# Editing a minibinder against a Vibrio Lon N-terminal domain

A glutamate wedged in sequence between two isoleucines puts a negative charge in a largely hydrophobic stretch of this binding site. The target was a Lon N-terminal domain-containing protein from Vibrio, and the binder was a helical miniprotein of 68 residues. All structures and outcomes here were computed, so every statement about binding is a prediction rather than a measurement.

Target sequence: MQESTSKNTQQAMVSNNLVPASTQQVHHNLAVFPLPIFLLPGGRQRLRIFEQKYLSMIAKAAEGKGFVIARSNKQQDFQTSTWGIKVAIVDFDMGEDNILEVDVEGVELVTLSNFSYQEDGLLIGSAMATEHWSKPDNSEPAQRLSGFLEKLFQEHQLIQSLYSHTKFDDPAWVCSRLIEILPISLDRKETFLSPNSFPSLVALLNEVVTGSTTKDEIS

Starting binder: MREIDYEEVFRALREAIEEGSFERFRRVVEEKAEKYGIDPRELLMLYTKLVAEPGDERFLDFTEKFLS

The predicted pose of the binder on its target:
């Protein structure tokens, strides 16, 4: 039944008058890795993998489907959020303590449904692509953030070394990298998943990173 | 420029988190940040990006408490 698998994703997104993205896919039986982190498309994260179900997940994910990182939430039925970031594995290494270290890159935001557990306890679900920021303009305040992030990467080679390429001229990329590391609650970070939240995020980031850093910014 | 022994720092933080002691977590952050001459916030950012594990909710709680 070819038509049913490719087109029914629009029903999950539609509240009747919404126009879904032109290409939507639903990925079924995708592994879900609950973690208390915030990661957006293009972001990279190093993970330490020691539980058997996640080691098995990594072995399968290397074959190309990836997996979803979702926010840990003990108050939810499956102890995870209904949104996540589908990731791809970009590197492996063994740490000094013989724990597997895996670098992943965020590919796309997803909504999650149809949760269940495999026999080994691994959480799986269906993932459907979700829109991110609709118009991330490169305003003058956003350009100031690019300079800050570039200096931060220069000062911290381990963070920069996660990235094979950087996009300091892309305001969505820059603000995504900054919100990922900002020391605010995950609840506050999640408010910036809304497609229209980009101007609010730029304002917040400028308050945090430029507030008291220079005395001659007044001119 | 001093070289940061990231494995030592991250192991110390993880041990404090596993013990469930915010006071020990705070001391580790402050002592290691001073030892290497870096902002404690930067240390916590590095841990977040380089060491994330299942069950790190305590790290997030301790970080919020440290920064409040």
């Amino acid at each position: 039944m070819q038509e049913s698998t490719s087109k029914n994703t629009q029903q999950a997104m539609v509240s009747n008058n919404l126009v879904p993205a032109s290409t939507q896919q639903v990925h079924h039986n995708l592994a879900v890795f609950p973690l208390p982190i915030f990661l957006l498309p293009g972001g990279r994260q190093r993970l330490r993998i020691f539980e058997q179900k996640y080691l098995s997940m990594i072995a399968k994910a290397a074959e190309g489907k990836g997996f979803v990182i979702a926010r840990s939430n003990k108050q939810q039925d499956f102890q995870t959020s209904t949104w996540g970031i589908k990731v791809a594995i970009v590197d492996f290494d063994m740490g000094e303590d013989n724990i597997l270290e895996v670098d992943v890159e965020g590919v796309e935001l997803v909504t999650l449904s149809n949760f269940s557990y495999q026999e080994d306890g691994l959480l799986i679900g269906s993932a459907m692509a979700t829109e991110h920021w609709s118009k991330p303009d490169n305003s003058e305040p956003a350009q100031r953030l690019s300079g800050f992030l570039e200096k931060l990467f220069q000062e911290h080679q381990l963070i920069q070394s996660l990235y094979s390429h950087t996009k300091f001229d892309d305001p969505a990329w820059v603000c995504s990298r900054l919100i990922e590391i900002l020391p605010i609650s995950l609840d506050r970070k999640e408010t910036f998943l809304s497609p229209n939240s980009f101007p609010s995020l730029v304002a917040l980031l400028n308050e945090v990173v430029t507030g008291s850093t220079t005395k001659d910014e007044i001119s | 420029m001093r070289e940061i022994d990231y494995e030592e720092v991250f192991r110390a933080l993880r041990e404090a988190i596993e013990e469930g002691s915010f006071e020990r977590f705070r001391r580790v952050v402050e002592e290691k940040a001073e030892k290497y001459g870096i902002d404690p916030r930067e240390l916590l950012m590095l841990y977040t990006k380089l060491v994330a594990e299942p069950g790190d909710e305590r790290f997030l709680d301790f970080t919020e408490k440290f920064l409040s």

Each candidate was built from the reference, the best design up to that point, and compared with it. Residues belong to the binder unless marked as the target's.

## Arg14Ala + Glu42Asp + Glu57Phe

Predicted affinity was compromised, and the candidate had no reliable pose. In the reference, Glu42 in helix 3 hydrogen-bonded to target His156, and Glu57 in helix 4 formed a salt bridge with target Lys74. Losing these may have outweighed removing Arg14's positive charge from beside target Arg48, but the edits could not be separated.

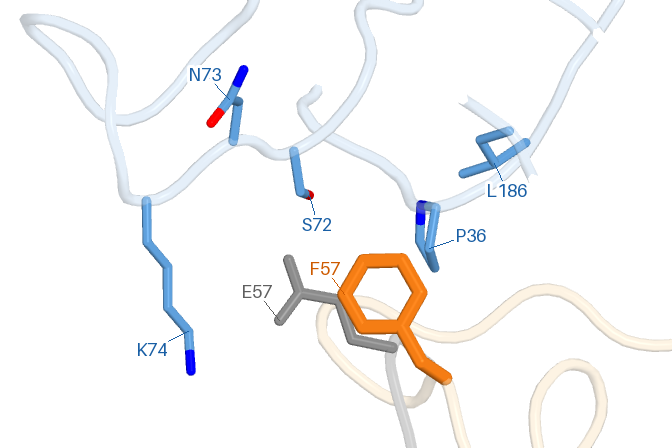
Glu57Phe near target Pro36, Ser72 and Lys74, with the old side chain gray, the new one orange and target residues blue. In every panel, a dashed line is a polar contact in that particular model; the discussion ignores those that don't recur across predictions.

## Glu53Pro + Pro54Phe + Leu67Met

This candidate seemed to leave modelled complex formation about unchanged, and the reference stayed. In the loop after helix 3, Pro53 gave up a salt bridge with target Arg48, while Phe54 kept the contacts with target Phe33 and Leu35. Met67 no longer reached target Pro183. Either the lost contacts mattered little or other changes offset them.

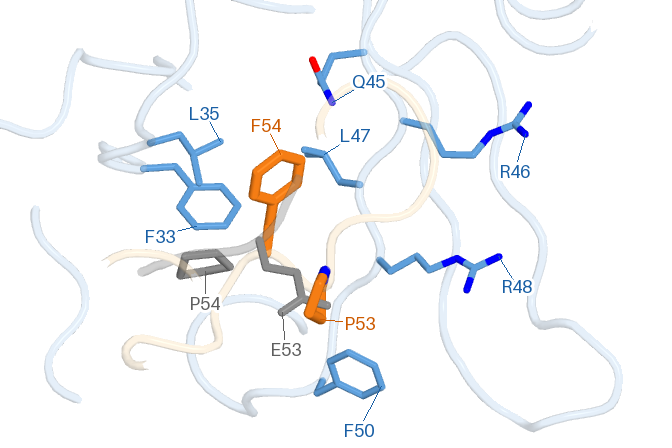
Pro54Phe and Glu53Pro beside target Phe33, Leu35, Leu47 and Arg48.

## Val51Phe

The predicted hold on the target was much firmer. Valine, at the end of helix 3, had only grazed target Arg46 and Arg48. Phenylalanine lay against target Arg48, plausibly because a flat ring suits arginine's long chain and planar charged tip. The pose also shifted, bringing Leu46 onto target Ile181 and Lys49 onto target Ile159. This candidate became the reference.

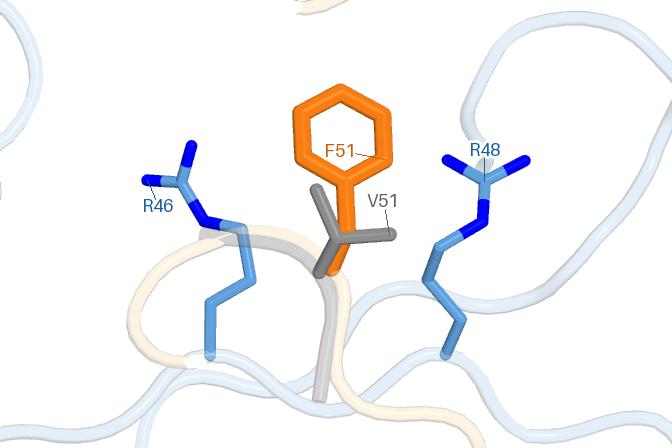
Val51Phe beside target Arg46 and Arg48.

## Ala52Met

Predicted affinity fell sharply. Alanine, in the loop, had rested on target Leu35. Methionine kept the backbone hydrogen bond with target Arg48 but lay on target Pro36 and Ile37 instead. The pose moved and helix 3 lost packing on target Ile181 and Pro183, suggesting that, in this background, the longer side chain fitted at the helix's expense.

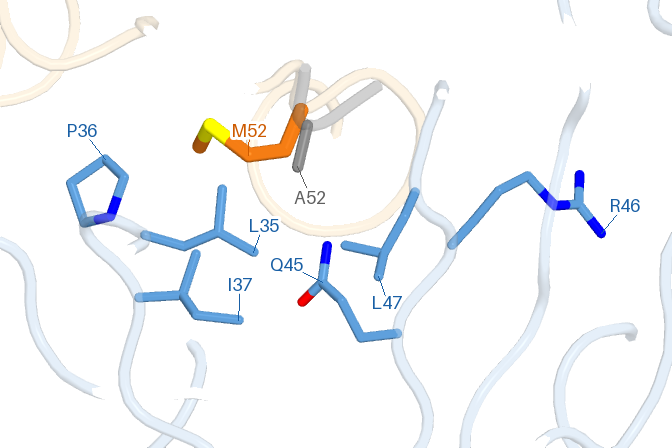
Ala52Met near target Leu35, Pro36 and Ile37.

## Glu42Val

This edit appeared to strongly disfavor complex formation in the model. Both glutamate and valine touched target Pro183, so the contacts did not explain the loss. Valine's branching near the backbone generally suits helices poorly, which may have contributed.

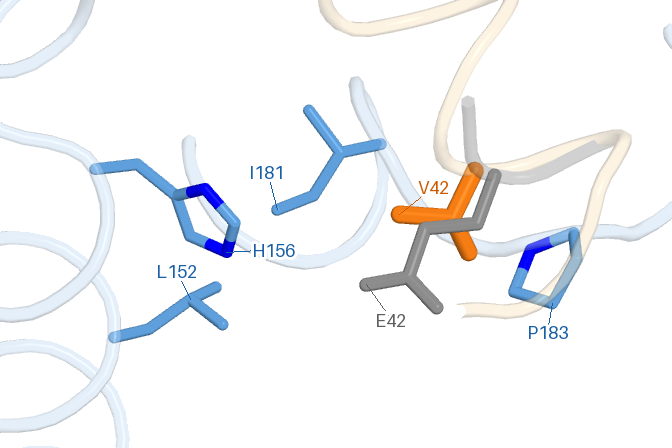
Glu42Val near target His156, Ile181 and Pro183.

## Ala52Ile

The computed hold was much looser. Isoleucine touched target Leu35, Pro36 and Ile37, but the backbone hydrogen bond with target Arg48 disappeared, as did Leu60's contact with target Leu35. A bulky, branched residue may have kept the loop from settling against the target strand.

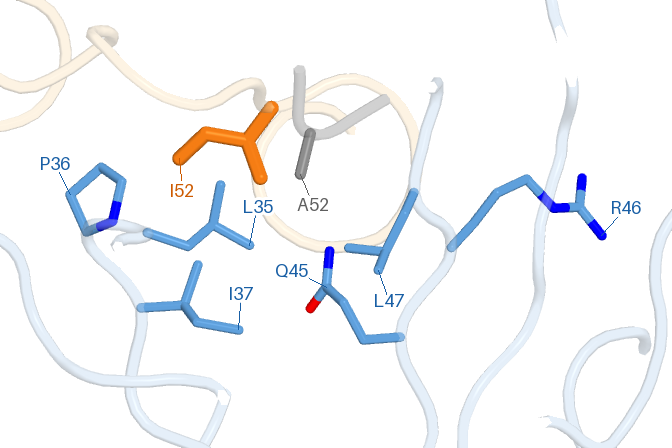
Ala52Ile near target Leu35, Pro36 and Ile37.

## Asp39Glu + Leu46Ala + Lys49Ala

Predicted affinity was badly compromised, and the pose shifted. Leu46 had covered target His156, Ile159 and Ile181, whereas alanine only brushed target Ile159. Ala49 lost lysine's salt bridge with target Glu180 and its hydrogen bonds to the backbone of target Arg44 and Arg46. Position 39 had little contact either way, so trimming the two helix 3 side chains was the likelier cause.

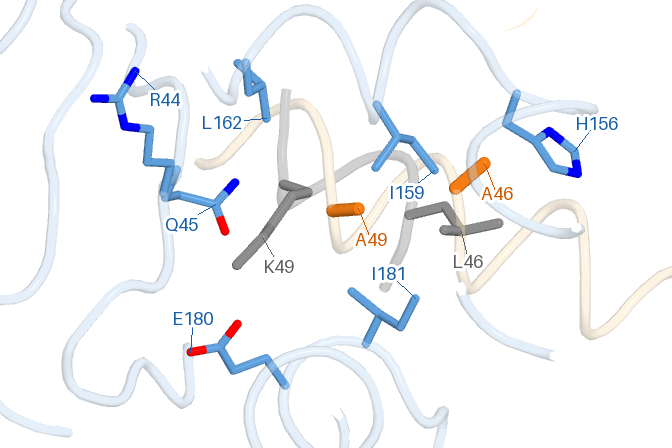
Lys49Ala and Leu46Ala facing target Arg44, Ile159, Glu180 and Ile181.

## Leu50Phe + Pro54Ile + Leu60Gly

These edits were predicted to disfavor complex formation. Phe50 kept leucine's contacts with target Leu158, Ile159 and Leu162, and Ile54 added a backbone hydrogen bond with target Arg48. Gly60, however, gave up most of leucine's packing on target Leu35 and Pro36. Glycine also tends to destabilize helices, making it a plausible but unproven cause.

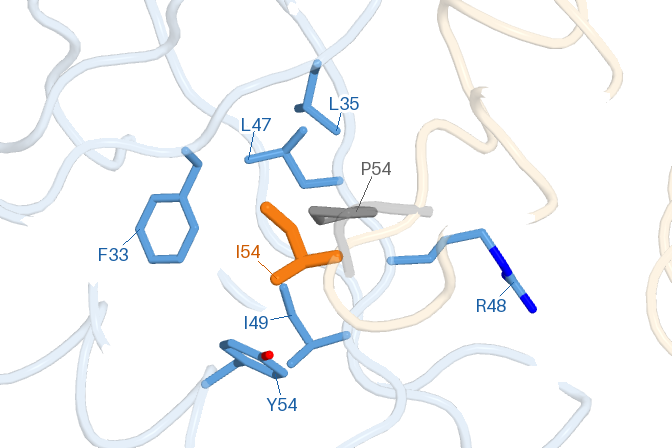
Pro54Ile among target Phe33, Leu35, Arg48 and Tyr54.

## Thr48Ile + Ala52Met + Ser68Asn

The predicted hold was firmer, and all three edits were carried forward. Ile48 kept threonine's backbone hydrogen bond to target Gln45 and added packing on target Ile37. Met52 now lay on target Leu35, Pro36 and Leu47, while Asn68 only grazed the target.

Ala52Met alone had fared badly. Perhaps Ile48, by occupying target Ile37, steered methionine into a better position, though no candidate tested that pair alone.

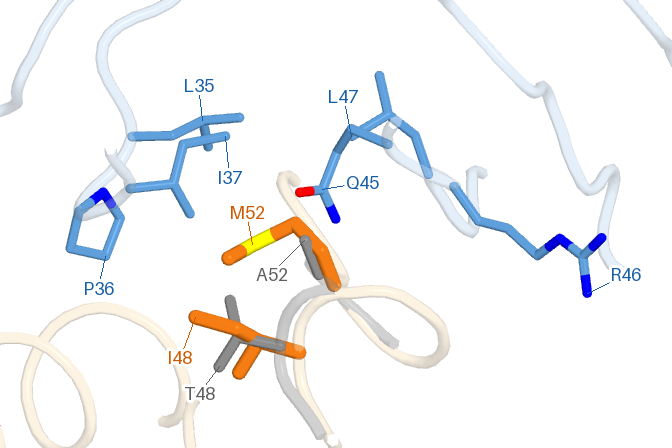
Ala52Met and Thr48Ile against target Leu35, Pro36, Ile37 and Leu47.

## Arg2Leu + Glu64Gln + Leu67Ile

Predicted affinity dropped steeply. In helix 4, Gln64 lost glutamate's packing on target Pro36 and hydrogen bond to target Ser72, while Ile67 settled on target Pro183. Position 2 made no lasting contact. The pose shifted and Met52 lost its backbone hydrogen bond with target Arg48, so the cost may have come from rearranging the wider interface.

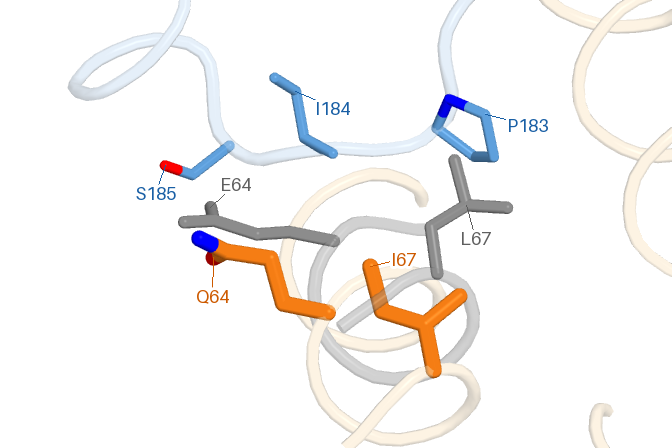
Glu64Gln and Leu67Ile near target Pro183, Ile184 and Ser185, with the old binder laid onto the new pose.

## Glu42Tyr + Leu46Trp + Met52Glu

This candidate seemed to strongly disfavor modelled complex formation. Tyr42 added contact with target Leu182, and Trp46 traded target His156 for target Leu152. Glu52 kept its backbone hydrogen bond but lost methionine's packing on target Leu35 and Pro36. A charge probably suited that nonpolar patch poorly, although the two large rings could also have contributed.

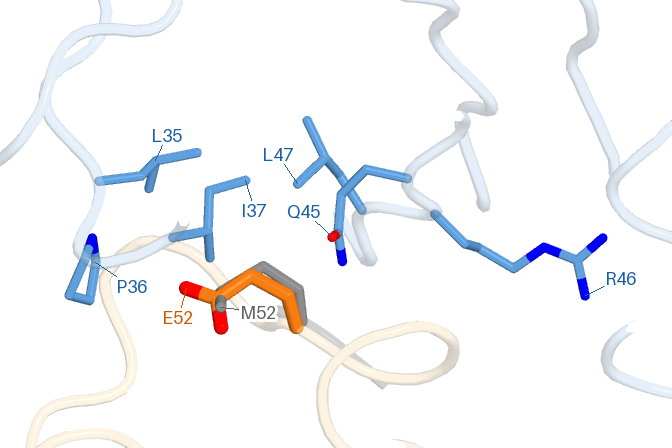
Met52Glu near target Leu35, Pro36 and Leu47.

## Arg24Lys + Met45Glu + Glu64Asp

The computed hold was firmer, and this candidate became the reference. Glu45 kept methionine's packing on target Ile181 and added a salt bridge with target Lys189. Lys24 lay away from the interface, and Asp64 stayed on target Pro36 without the hydrogen bond to target Ser72. The new charge pair was the likeliest benefit, though it was not isolated.

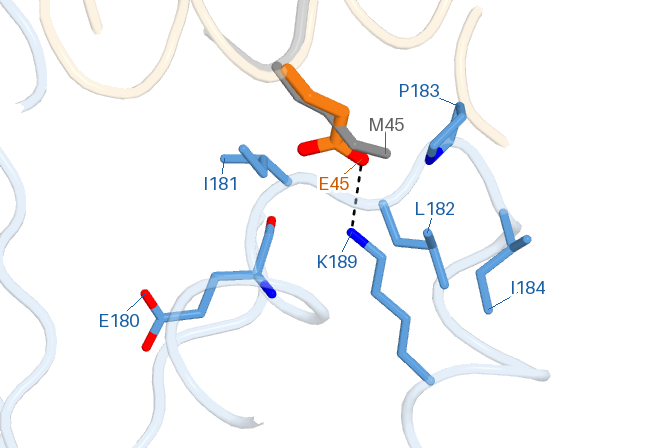
Met45Glu near target Ile181 and Lys189.

## Glu45Asp + Lys49Ala + Phe51Gln

Predicted affinity was severely compromised, and no dependable pose emerged. The edits shortened the partner of target Lys189, removed the partner of target Glu180 and took away the ring on target Arg48. Any of these could have mattered.

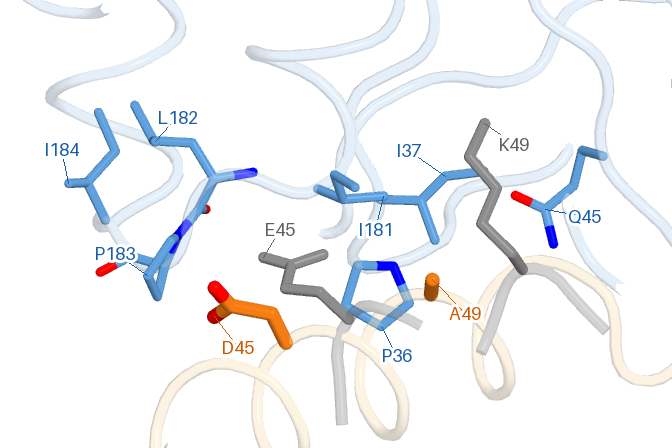
Lys49Ala and Glu45Asp near target Gln45, Ile181 and Pro183, with the variant laid onto the earlier design's pose.

## Lys49Val

This single edit was predicted to strongly disfavor complex formation, again without a trustworthy pose. Lysine had laid its hydrocarbon chain on target Ile159 and Ile181, paired with target Glu180 and hydrogen-bonded to the backbone of target Arg44. Valine, like alanine, lacks both the reach and the charge, which probably explained the loss.

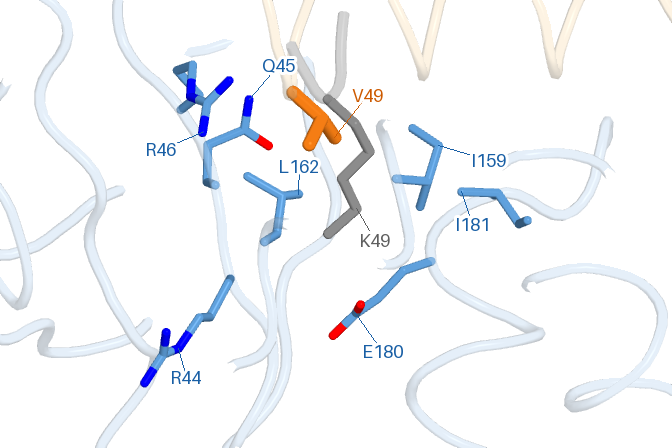
Lys49Val near target Arg44, Ile159, Glu180 and Ile181, with the variant laid onto the earlier design's pose.

## Arg41Leu

The predicted hold was much looser. Arginine, in helix 3, had rested on target Pro183 and Ile184 and hydrogen-bonded to the latter's backbone. Leucine kept only target Pro183, suggesting that this edge of the site needed a long hydrogen-bond donor.

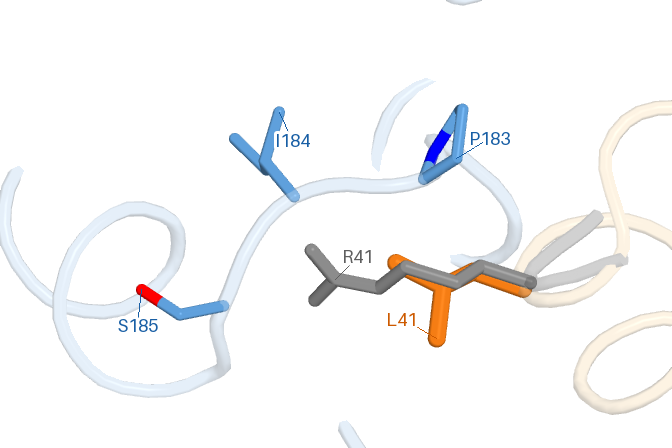
Arg41Leu beside target Pro183, Ile184 and Ser185.

## The resulting design

The best design overall carried Arg24Lys + Met45Glu + Thr48Ile + Val51Phe + Ala52Met + Glu64Asp + Ser68Asn. It was predicted to bind far better than the start, with a confidently modelled interface.

Final binder: MREIDYEEVFRALREAIEEGSFEKFRRVVEEKAEKYGIDPRELLELYIKLFMEPGDERFLDFTDKFLN

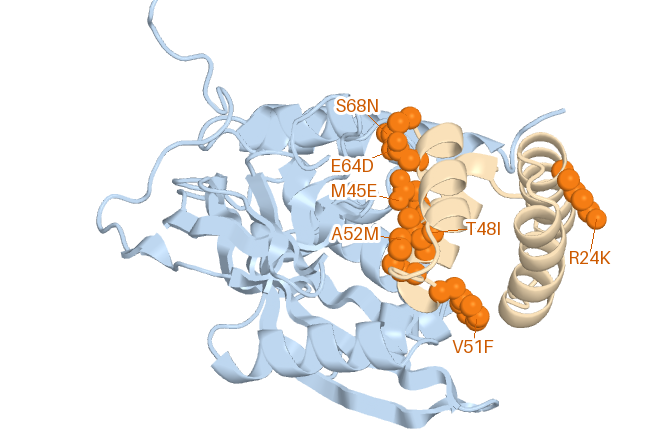
The whole final complex, with the target pale blue, the binder pale orange and side chains that differ from the start as orange spheres.

## What this target wants

The predictions favor an interface carried by helix 3 and the following loop. Single edits supported lysine at 49 for target Glu180, arginine at 41 for the backbone of target Ile184, an aromatic ring at 51 for target Arg48, and glutamate over valine at 42.

Combined edits suggested, less firmly, glutamate at 45 for target Lys189, leucines at 46, 50 and 60 for the hydrophobic surfaces, and isoleucine at 48 together with methionine at 52 for target Leu35, Pro36 and Ile37.

The predictions argue against short nonpolar replacements at 41 or 49, enlarging Ala52 on its own, and probably a charge at 52. They also caution against adding packing at the cost of the loop's backbone hydrogen bond with target Arg48.